User: The target is the damage-inducible protein DinB from Phyllobacterium.

Target sequence: MKKHFLRLAHYNQWANRQIYNAAGLLDKDDYFADRRAYFKSMHGTLNHLLAVDKLWFGRFTGDLYALPSYDVILHDNFHELQAVRAAFDDHIIAVVEAINEADIVAPFRWIMINGEPYTSTLDRCLTQIFNHQTHHRGQAHTLLSQLTGDAPALDFFFCMNDDFNESIEA

Starting minibinder: DINKEISKLLEEIIFDSPYKEIGKILYVAWLVAKVKDDKETLKIILEILKKLMKIIEEEEKEKQ

Predicted structure:
Amino acid sequence: MKKHFLRLAHYNQWANRQIYNAAGLLDKDDYFADRRAYFKSMHGTLNHLLAVDKLWFGRFTGDLYALPSYDVILHDNFHELQAVRAAFDDHIIAVVEAINEADIVAPFRWIMINGEPYTSTLDRCLTQIFNHQTHHRGQAHTLLSQLTGDAPALDFFFCMNDDFNESIEA
Amino acid sequence: DINKEISKLLEEIIFDSPYKEIGKILYVAWLVAKVKDDKETLKIILEILKKLMKIIEEEEKEKQ
């Protein structure tokens, strides 16, 4: 199971590079405009993705992140947001690499921001956050497609073969 | 790290004691203090948690 989640962590890093590079080419007005996406704009969508990743990976490491709201803007400057995203994707990979295989199916407890306690398994929590990433990255991809007509291909298919991780580690 | 100590005590109170509802209130208070980096409030919260843990421990002795 660890190898599976490690592939998802590397996919996340690769897909975020593609989305952020394309978003960085947008006109500022298009990037910030409320396009009626779930988190309104490209900027809102990218900030939400980062915020929820920080929340979950803080739970996994015990270095809890205090999230003020789910629609928070963490970084107003795009290039700062991009740099923080890239560094956090390296962190995600390192956290997944450090997980012991036995712990992946073990019970995992966390507390929501309203204080409500939950118990599940670590593999379900990892599945949740990687699925959440893909869900909202799809919203970002749709915005790019509508704004430019030329959104990057983000299919997980491109990460399926065994040499993908080797090519990104070189 | 004061935040790691607070988090550990809150987890025990919320998951493993009869004081879940008080623990939930203190958890939300802790998140507010943490976001603001309010070191004095963090110290107060830690002291409250330590006193609550002492009460929990004494109640467990009385059941024996």
């Amino acid at each position: 199971m660890k190898k599976h989640f490690l592939r998802l962590a590397h996919y996340n890093q690769w897909a975020n590079r593609q989305i952020y590079n394309a978003a960085g080419l947008l006109d500022k007005d298009d990037y910030f405009a409320d396009r009626r996406a779930y988190f309104k704009s490209m900027h809102g969508t990218l900030n939400h993705l980062l915020a929820v990743d920080k929340l979950w990976f803080g739970r996994f490491t015990g270095d809890l992140y205090a999230l003020p709201s789910y629609d928070v803007i963490l970084h107003d400057n795009f290039h700062e947001l991009q740099a923080v995203r890239a560094a956090f994707d390296d962190h995600i990979i390192a956290v997944v690499e450090a997980i012991n295989e036995a712990d992946i199916v073990a019970p995992f407890r966390w507390i929501m921001i309203n204080g409500e306690p939950y118990t599940s398994t670590l593999d379900r929590c990892l599945t949740q956050i990687f699925n959440h990433q893909t869900h909202h990255r799809g919203q970002a991809h749709t915005l790019l497609s509508q704004l430019t007509g030329d959104a990057p291909a983000l299919d997980f298919f491109f990460c399926m073969n065994d040499d993908f991780n080797e090519s990104i580690e070189a | 790290d004061i935040n790691k100590e607070i988090s550990k005590l809150l987890e025990e109170i919320i998951f493993d004691s009869p004081y879940k509802e008080i623990g939930k209130i203190l958890y939300v208070a802790w998140l507010v203090a943490k976001v603001k980096d309010d070191k004095e409030t963090l110290k107060i919260i830690l002291e409250i948690l330590k006193k609550l843990m002492k009460i929990i421990e004494e109640e467990e002795k009385e059941k024996q």

Expert: Every structure and outcome here comes from computational prediction, with nothing measured in a lab.

User: The first mutant changes the binder from I to V at position 14 and Y to N at position 27. Is it predicted to bind more strongly or more weakly?

Expert: More weakly, so the starting design remains the template. I14 in helix 1 rests against the target's I111 and P117, and Y27 in helix 2 against its I111 and G115. The mutant has no reliable placement, perhaps because both shorter side chains cover less of this nonpolar patch.

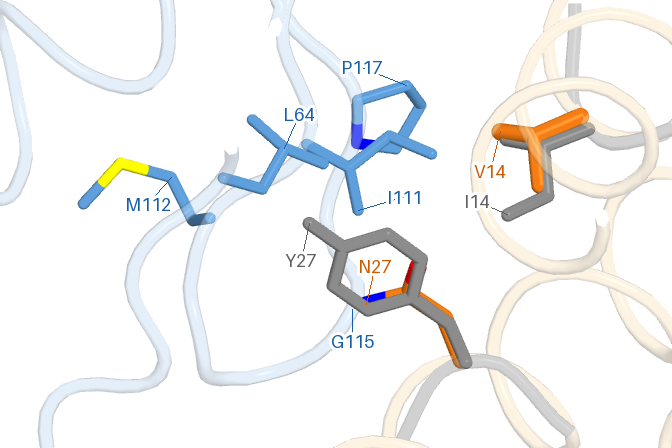
Y to N at position 27 and I to V at position 14, with old side chains gray, new ones orange, and target residues, including I111 and P117, blue. In every panel, a dashed line is a polar contact in that particular model; the description keeps to bonds found in a majority of the models.

User: Is S to Q at position 7, Y to F at position 27 and L to Q at position 31 better, worse or the same for binding?

Expert: Better, by prediction, and this becomes the template. Where S7 only grazes the target's L64, Q7 lies against it and hydrogen-bonds to the target's G62 backbone. F27 keeps tyrosine's contacts and adds target L64, plausibly suiting these greasy neighbours without the hydroxyl. Position 31 trades target I113 for A66. No single replacement can take the credit.

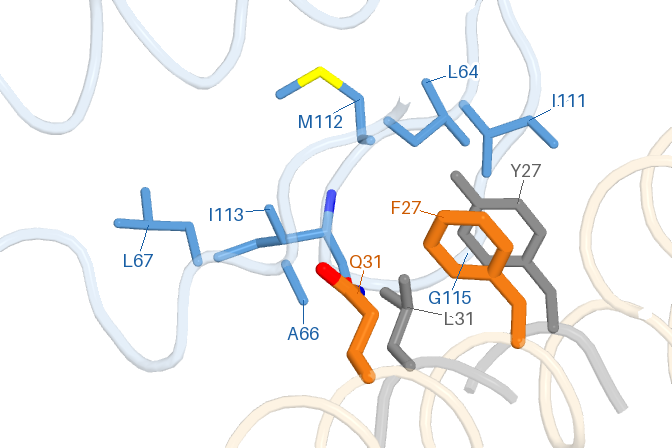
Y to F at position 27 and L to Q at position 31, near target L64, A66, I111 and I113.

User: Would Q to N at position 7 with F to L at position 27 be expected to raise or lower binding?

Expert: Lower it sharply, most likely. The prediction settles on no bound arrangement. Asparagine may fall short of the target's G62 backbone, and leucine may not span its L64, I111 and G115 as the ring does.

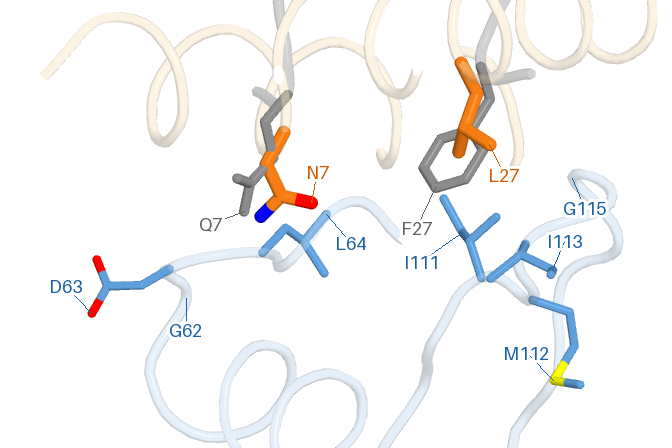
F to L at position 27 and Q to N at position 7, near target G62, L64 and I111.

User: Does E to I at position 11 with W to A at position 30 make a stronger binder?

Expert: Yes, it is predicted to be stronger, and both replacements carry forward. E11 hardly reaches the target, whereas I11 sits against its R109 and I111, probably a better match for that strand's hydrocarbon surface. A30 gives up most of tryptophan's contact with target L64, suggesting that the large ring is dispensable.

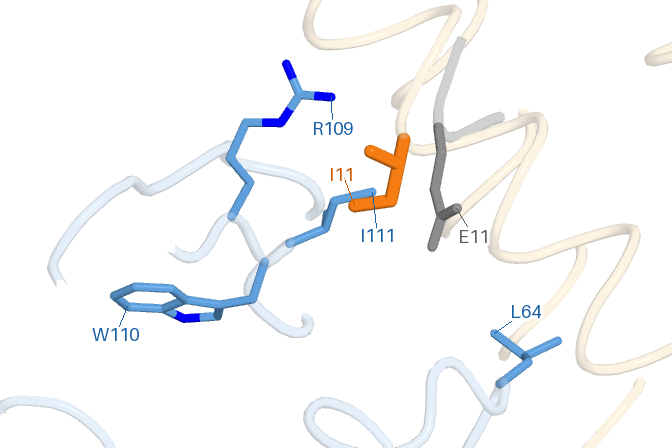
E to I at position 11, near target R109, W110 and I111.

User: K to M at position 4, I to A at position 14 and L to I at position 42 would impair recognition. True?

Expert: True, predicted recognition is badly impaired. M4 still touches target D63 but loses lysine's salt bridge to it and hydrogen bond to the target's T61 backbone. A14 is too short to press on target I111 and P117. Position 42, in helix 3, makes little contact either way.

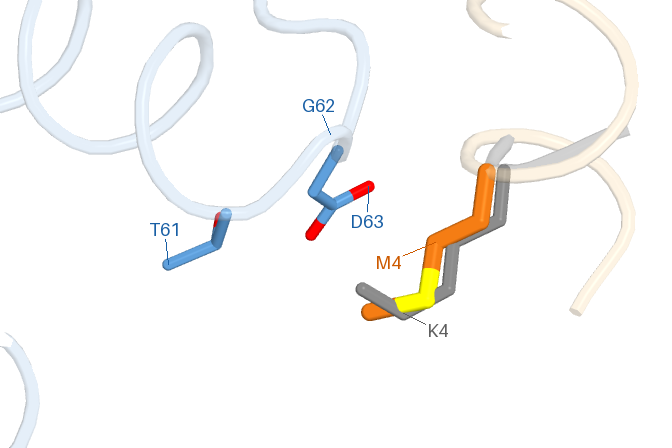
K to M at position 4, near target T61, G62 and D63.

User: Which describes K to H at position 4, I to Y at position 11 and F to S at position 15: stronger or weaker than the template?

Expert: Much weaker in the prediction, with no dependable pose. Serine probably cannot replace F15's broad contact with the target's R109, W110, P117 and Y118, and tyrosine may crowd the space I11 fills. Histidine's effect cannot be separated out.

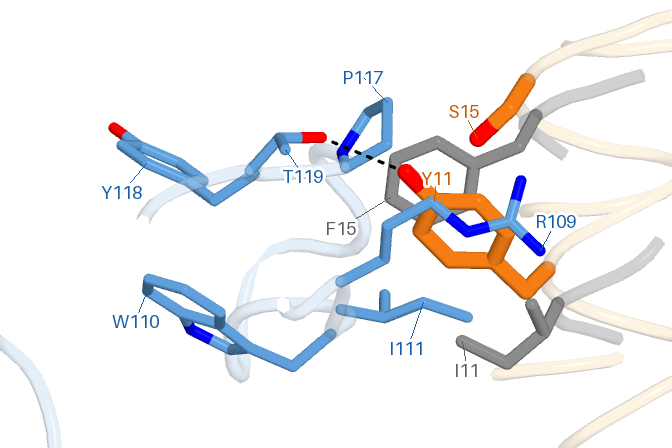
I to Y at position 11 and F to S at position 15, near target R109, W110 and P117.

User: Is F to Y at position 15 with A to P at position 30 better, worse or the same?

Expert: Far worse for predicted binding, and the binder's placement becomes uncertain. A30 only skims target L64, but proline there could disrupt helix 2. Tyrosine adds a hydroxyl where F15 meets target W110 and Y118. Either could contribute.

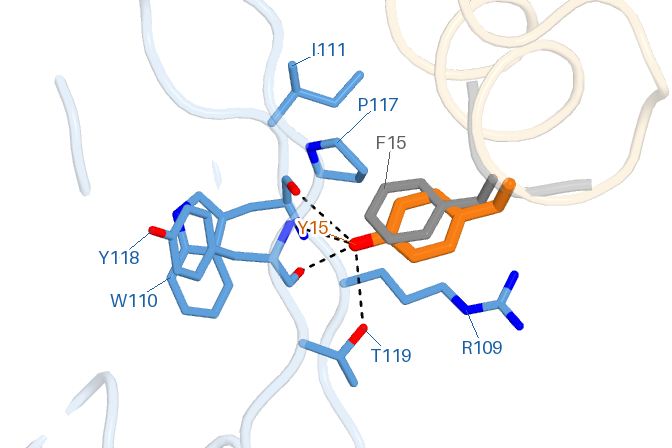
F to Y at position 15, near target W110, P117 and Y118.

User: Would N to R at position 3, F to W at position 15 and K to H at position 24 raise or lower binding?

Expert: They are expected to lower it greatly. No convincing complex emerges. Tryptophan may be too bulky for F15's site, and mostly neutral histidine is unlikely to keep K24's salt bridge to target E116. The template's N3 only brushes the target's loop around D63.

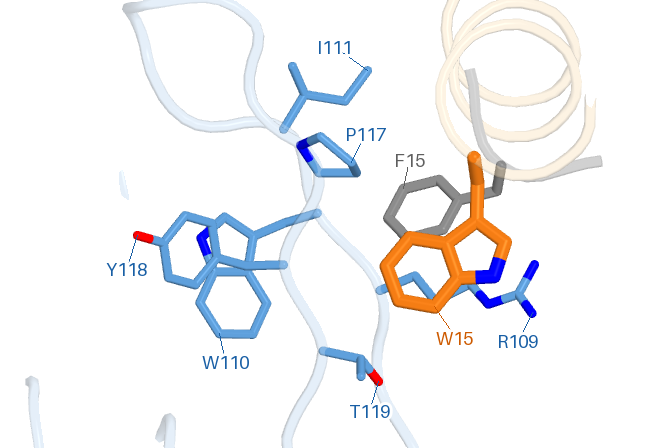
F to W at position 15, near target R109, W110 and P117.

User: Is a mutant with I to H at position 14, F to R at position 15 and F to Y at position 27 stronger?

Expert: No, it is modelled as far weaker, without a trustworthy pose. The original side chains together cover the target's surface around I111 and P117. Each replacement adds polarity, which probably makes burial there less favorable.

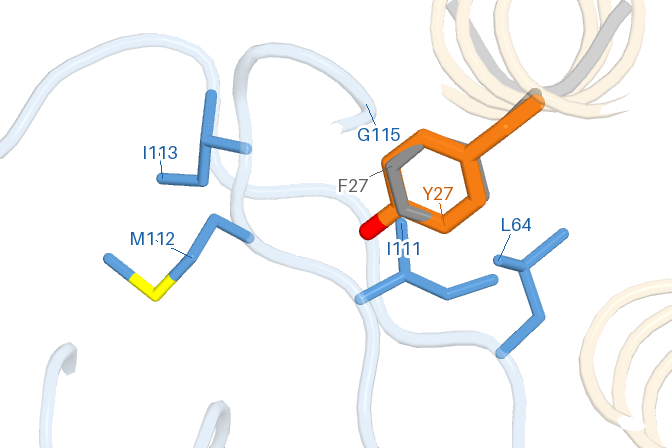
F to Y at position 27, near target I111, I113 and G115.

User: Q to L at position 7, L to I at position 10 and K to R at position 24 would impair recognition. True?

Expert: Not true; predicted recognition holds about steady, and the template is unchanged. L7 keeps glutamine's contacts along the target's G62 to L64 and adds its Y65, while position 10 stays peripheral. R24 retains the salt bridge to target E116 and adds hydrogen bonds to the target backbone at N114 and G115. These extra contacts bring no evident gain.

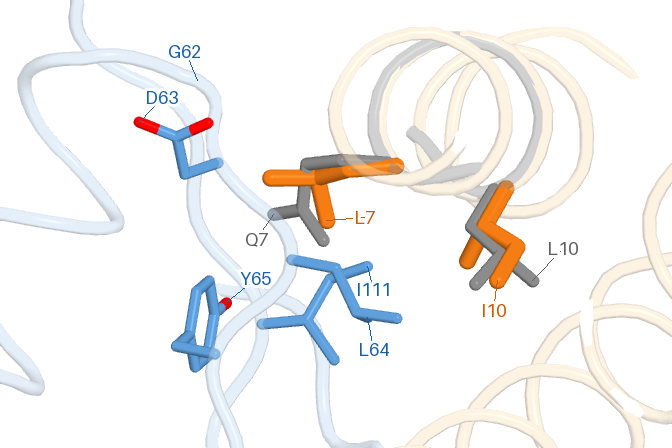
Q to L at position 7 and L to I at position 10, near target L64, Y65 and I111.

User: Does K to H at position 4, E to D at position 12 and K to Q at position 24 give a stronger binder or a weaker one?

Expert: A stronger one, as computed, making this the template. H4 exchanges lysine's salt bridge and T61 bond for hydrogen bonds to the target's D63 and G62 backbone. Q24 gives up the salt bridge to target E116 and bonds to the target's G115 backbone. D12 just reaches target R109. Well-placed hydrogen bonds may serve these sites as well as charge does.

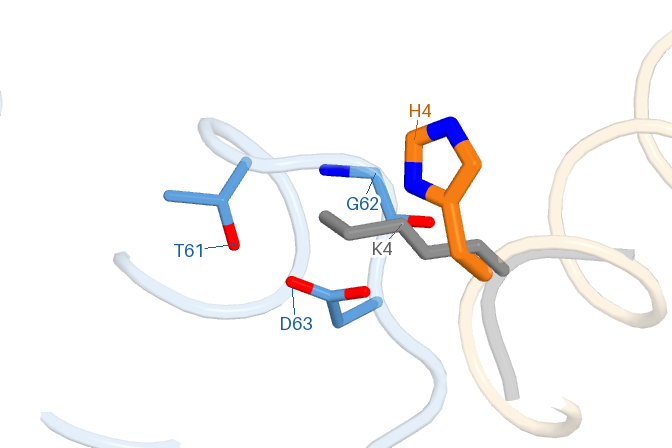
K to H at position 4, near target T61, G62 and D63.

User: Is H to L at position 4, F to W at position 15 and Q to Y at position 31 better, worse or the same?

Expert: Much worse, the prediction says. L4 cannot make histidine's hydrogen bonds, and the binder's N3 loses its backbone bond to target L64. Yet W15 adds contact with target I111 and a hydrogen bond to T119, while position 31 switches its bond from the target's I113 backbone to L67. A looser hold on the loop around target D63 may outweigh the gains.

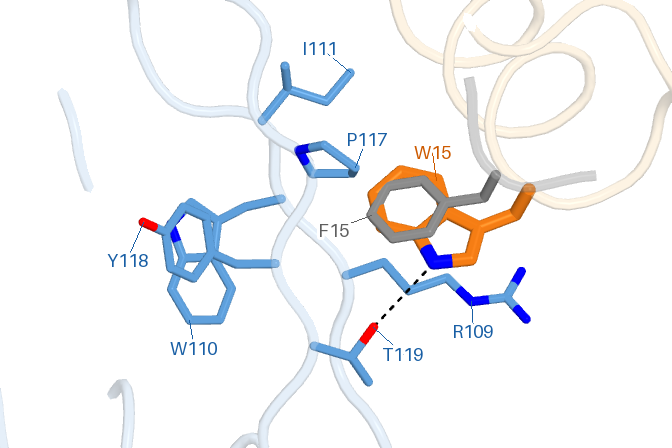
F to W at position 15, near target W110, I111 and T119.

User: Would I to S at position 14, F to G at position 15 and K to S at position 34 raise or lower binding?

Expert: Predicted binding falls steeply, and no clear pose remains. The small replacements presumably uncover target I111 and P117 and give up K34's contact with target L64. Glycine may also destabilize helix 1.

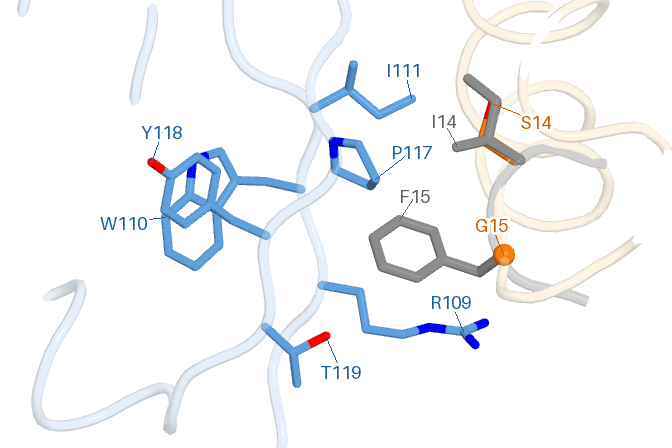
F to G at position 15 and I to S at position 14, laid onto the template's pose near target I111 and P117.

User: Do Q to H at position 7, F to Y at position 15 and F to L at position 27 strengthen binding?

Expert: No, modelled binding is weaker. H7 gains a hydrogen bond to the target's G62 backbone but leaves its L64, and Y15 bonds to the target backbone at W110 and Y118. L27, however, keeps only I111 from the ring's contacts with target I111, M112, I113 and G115, a plausible source of the loss.

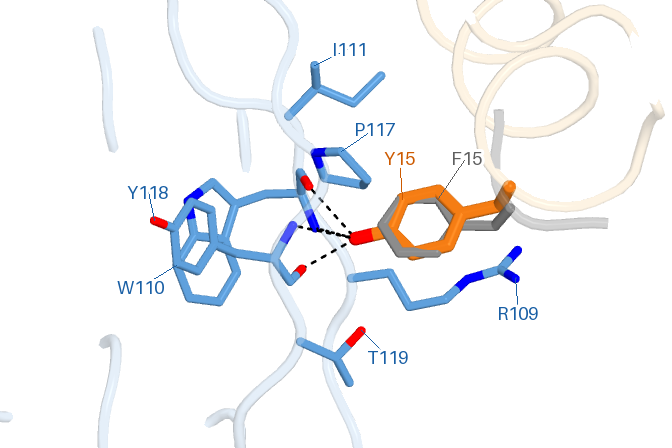
F to Y at position 15, near target R109, W110 and Y118.

User: I to L at position 11 with F to H at position 15 would impair recognition. True?

Expert: Not true; recognition is predicted to stay about level, so the template stands. L11 meets target R109, W110 and I111 just as isoleucine does. H15 keeps a flat ring against target R109, P117 and Y118 and hydrogen-bonds to the W110 backbone, which may explain how it stands in for phenylalanine.

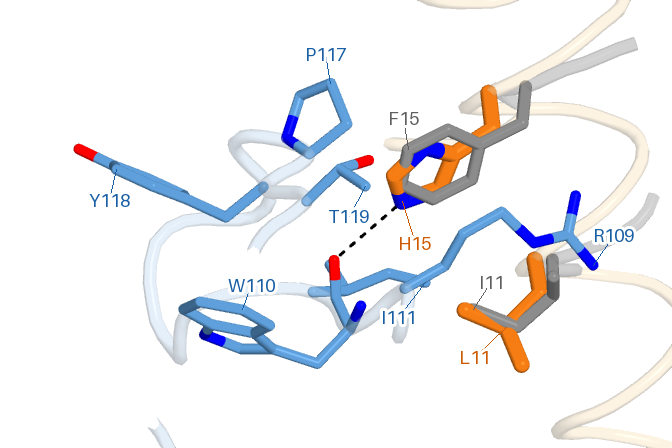
F to H at position 15 and I to L at position 11, near target R109, W110 and P117.

User: Is V to N at position 28, V to L at position 35 and E to M at position 57 stronger or weaker than the template?

Expert: Stronger by prediction, and it becomes the template. L35 in helix 2 keeps valine's contacts with target A66 and P68 but drops L67. N28 loses a faint contact with target I113 and N114, and position 57 in helix 3 stays off the interface. The contacts do not explain this gain.

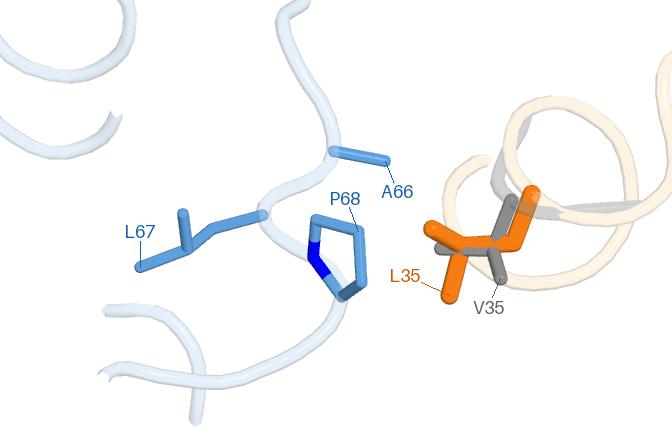
V to L at position 35, near target A66, L67 and P68.

User: Is L to K at position 10, K to Y at position 20 and A to Q at position 30 better, worse or the same?

Expert: Far worse, as modelled, with no settled pose. Tyrosine cannot form K20's salt bridge to target E116. L10 and A30 scarcely meet the target, so their replacements might instead disturb how the binder's helices fit together.

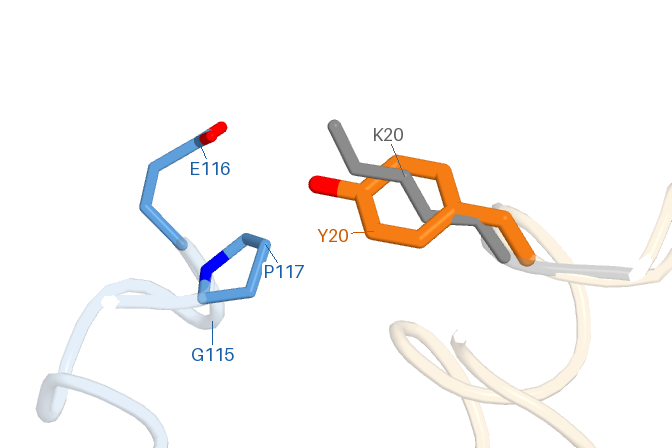
K to Y at position 20, laid onto the template's pose near target G115, E116 and P117.

User: Would D to S at position 1, F to L at position 15 and K to H at position 20 raise or lower binding?

Expert: They are expected to lower it substantially. L15 keeps target R109 and P117 but loses W110 and Y118, and H20 loses lysine's contacts with target E116 and P117. S1 removes a negative charge near target D63, but any relief is apparently too small to compensate.

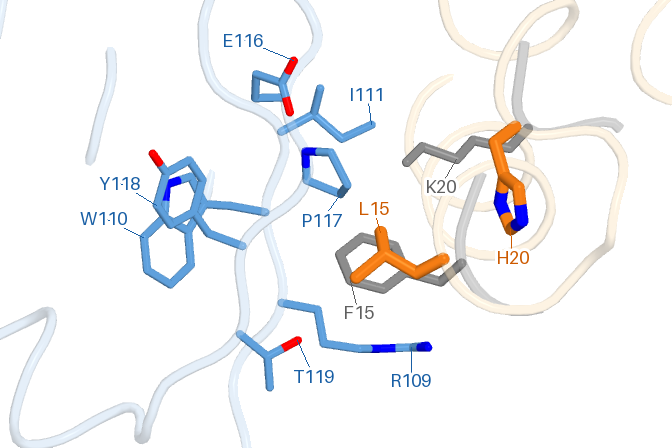
F to L at position 15 and K to H at position 20, near target W110, E116 and Y118.

User: Is a mutant with Q to M at position 7, F to L at position 27 and L to H at position 35 stronger?

Expert: No, it is predicted to be much weaker. L27 only grazes the target patch that F27 covers, including L64, I111 and I113. H35 keeps target P68 but loses A66. M7 preserves glutamine's contacts, although the binder's H4 loses a hydrogen bond to target D63.

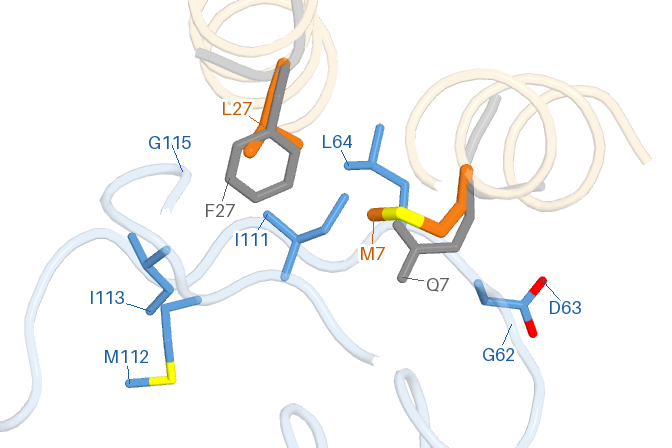
Q to M at position 7 and F to L at position 27, near target D63, L64 and I111.

User: Which design comes out best?

Expert: The template that adds N28, L35 and M57 to the earlier H4, Q7, I11, D12, Q24, F27, A30 and Q31. It is predicted to bind far better than the start, with a confidently modelled interface.

Its sequence: DINHEIQKLLIDIIFDSPYKEIGQILFNAAQVAKLKDDKETLKIILEILKKLMKIIMEEEKEKQ

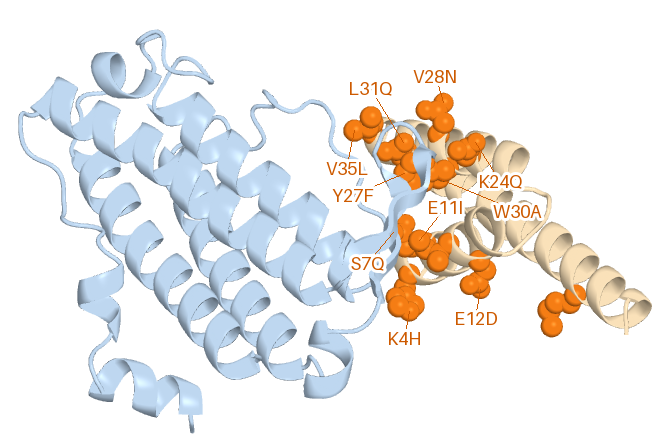
The whole final complex, with the target pale blue, the binder pale orange and side chains that differ from the start as orange spheres.

User: What does this target want from a binder?

Expert: The predictions favor a hydrophobic centre, with binder I11, I14, F15 and F27 covering the target from R109 to Y118. Position 11 suits isoleucine or leucine, position 14 isoleucine, position 15 a compact ring such as phenylalanine or histidine, and position 27 phenylalanine.

Around that centre, they favor binder N3, H4 and Q7 along the target's G62 to L64, with Q24 and Q31 hydrogen-bonding to target backbone. Binder D16 and K20 pair with target R109 and E116 respectively, and nonpolar L35 lies against target A66 and P68.

Because the replacements come in groups, individual preferences remain inferences. Still, the predictions argue against shrinking position 14, using tryptophan or a ringless side chain at 15, losing the ring at 27, removing the positive charge at 20, or putting a purely nonpolar side chain at 4 or proline in helix 2.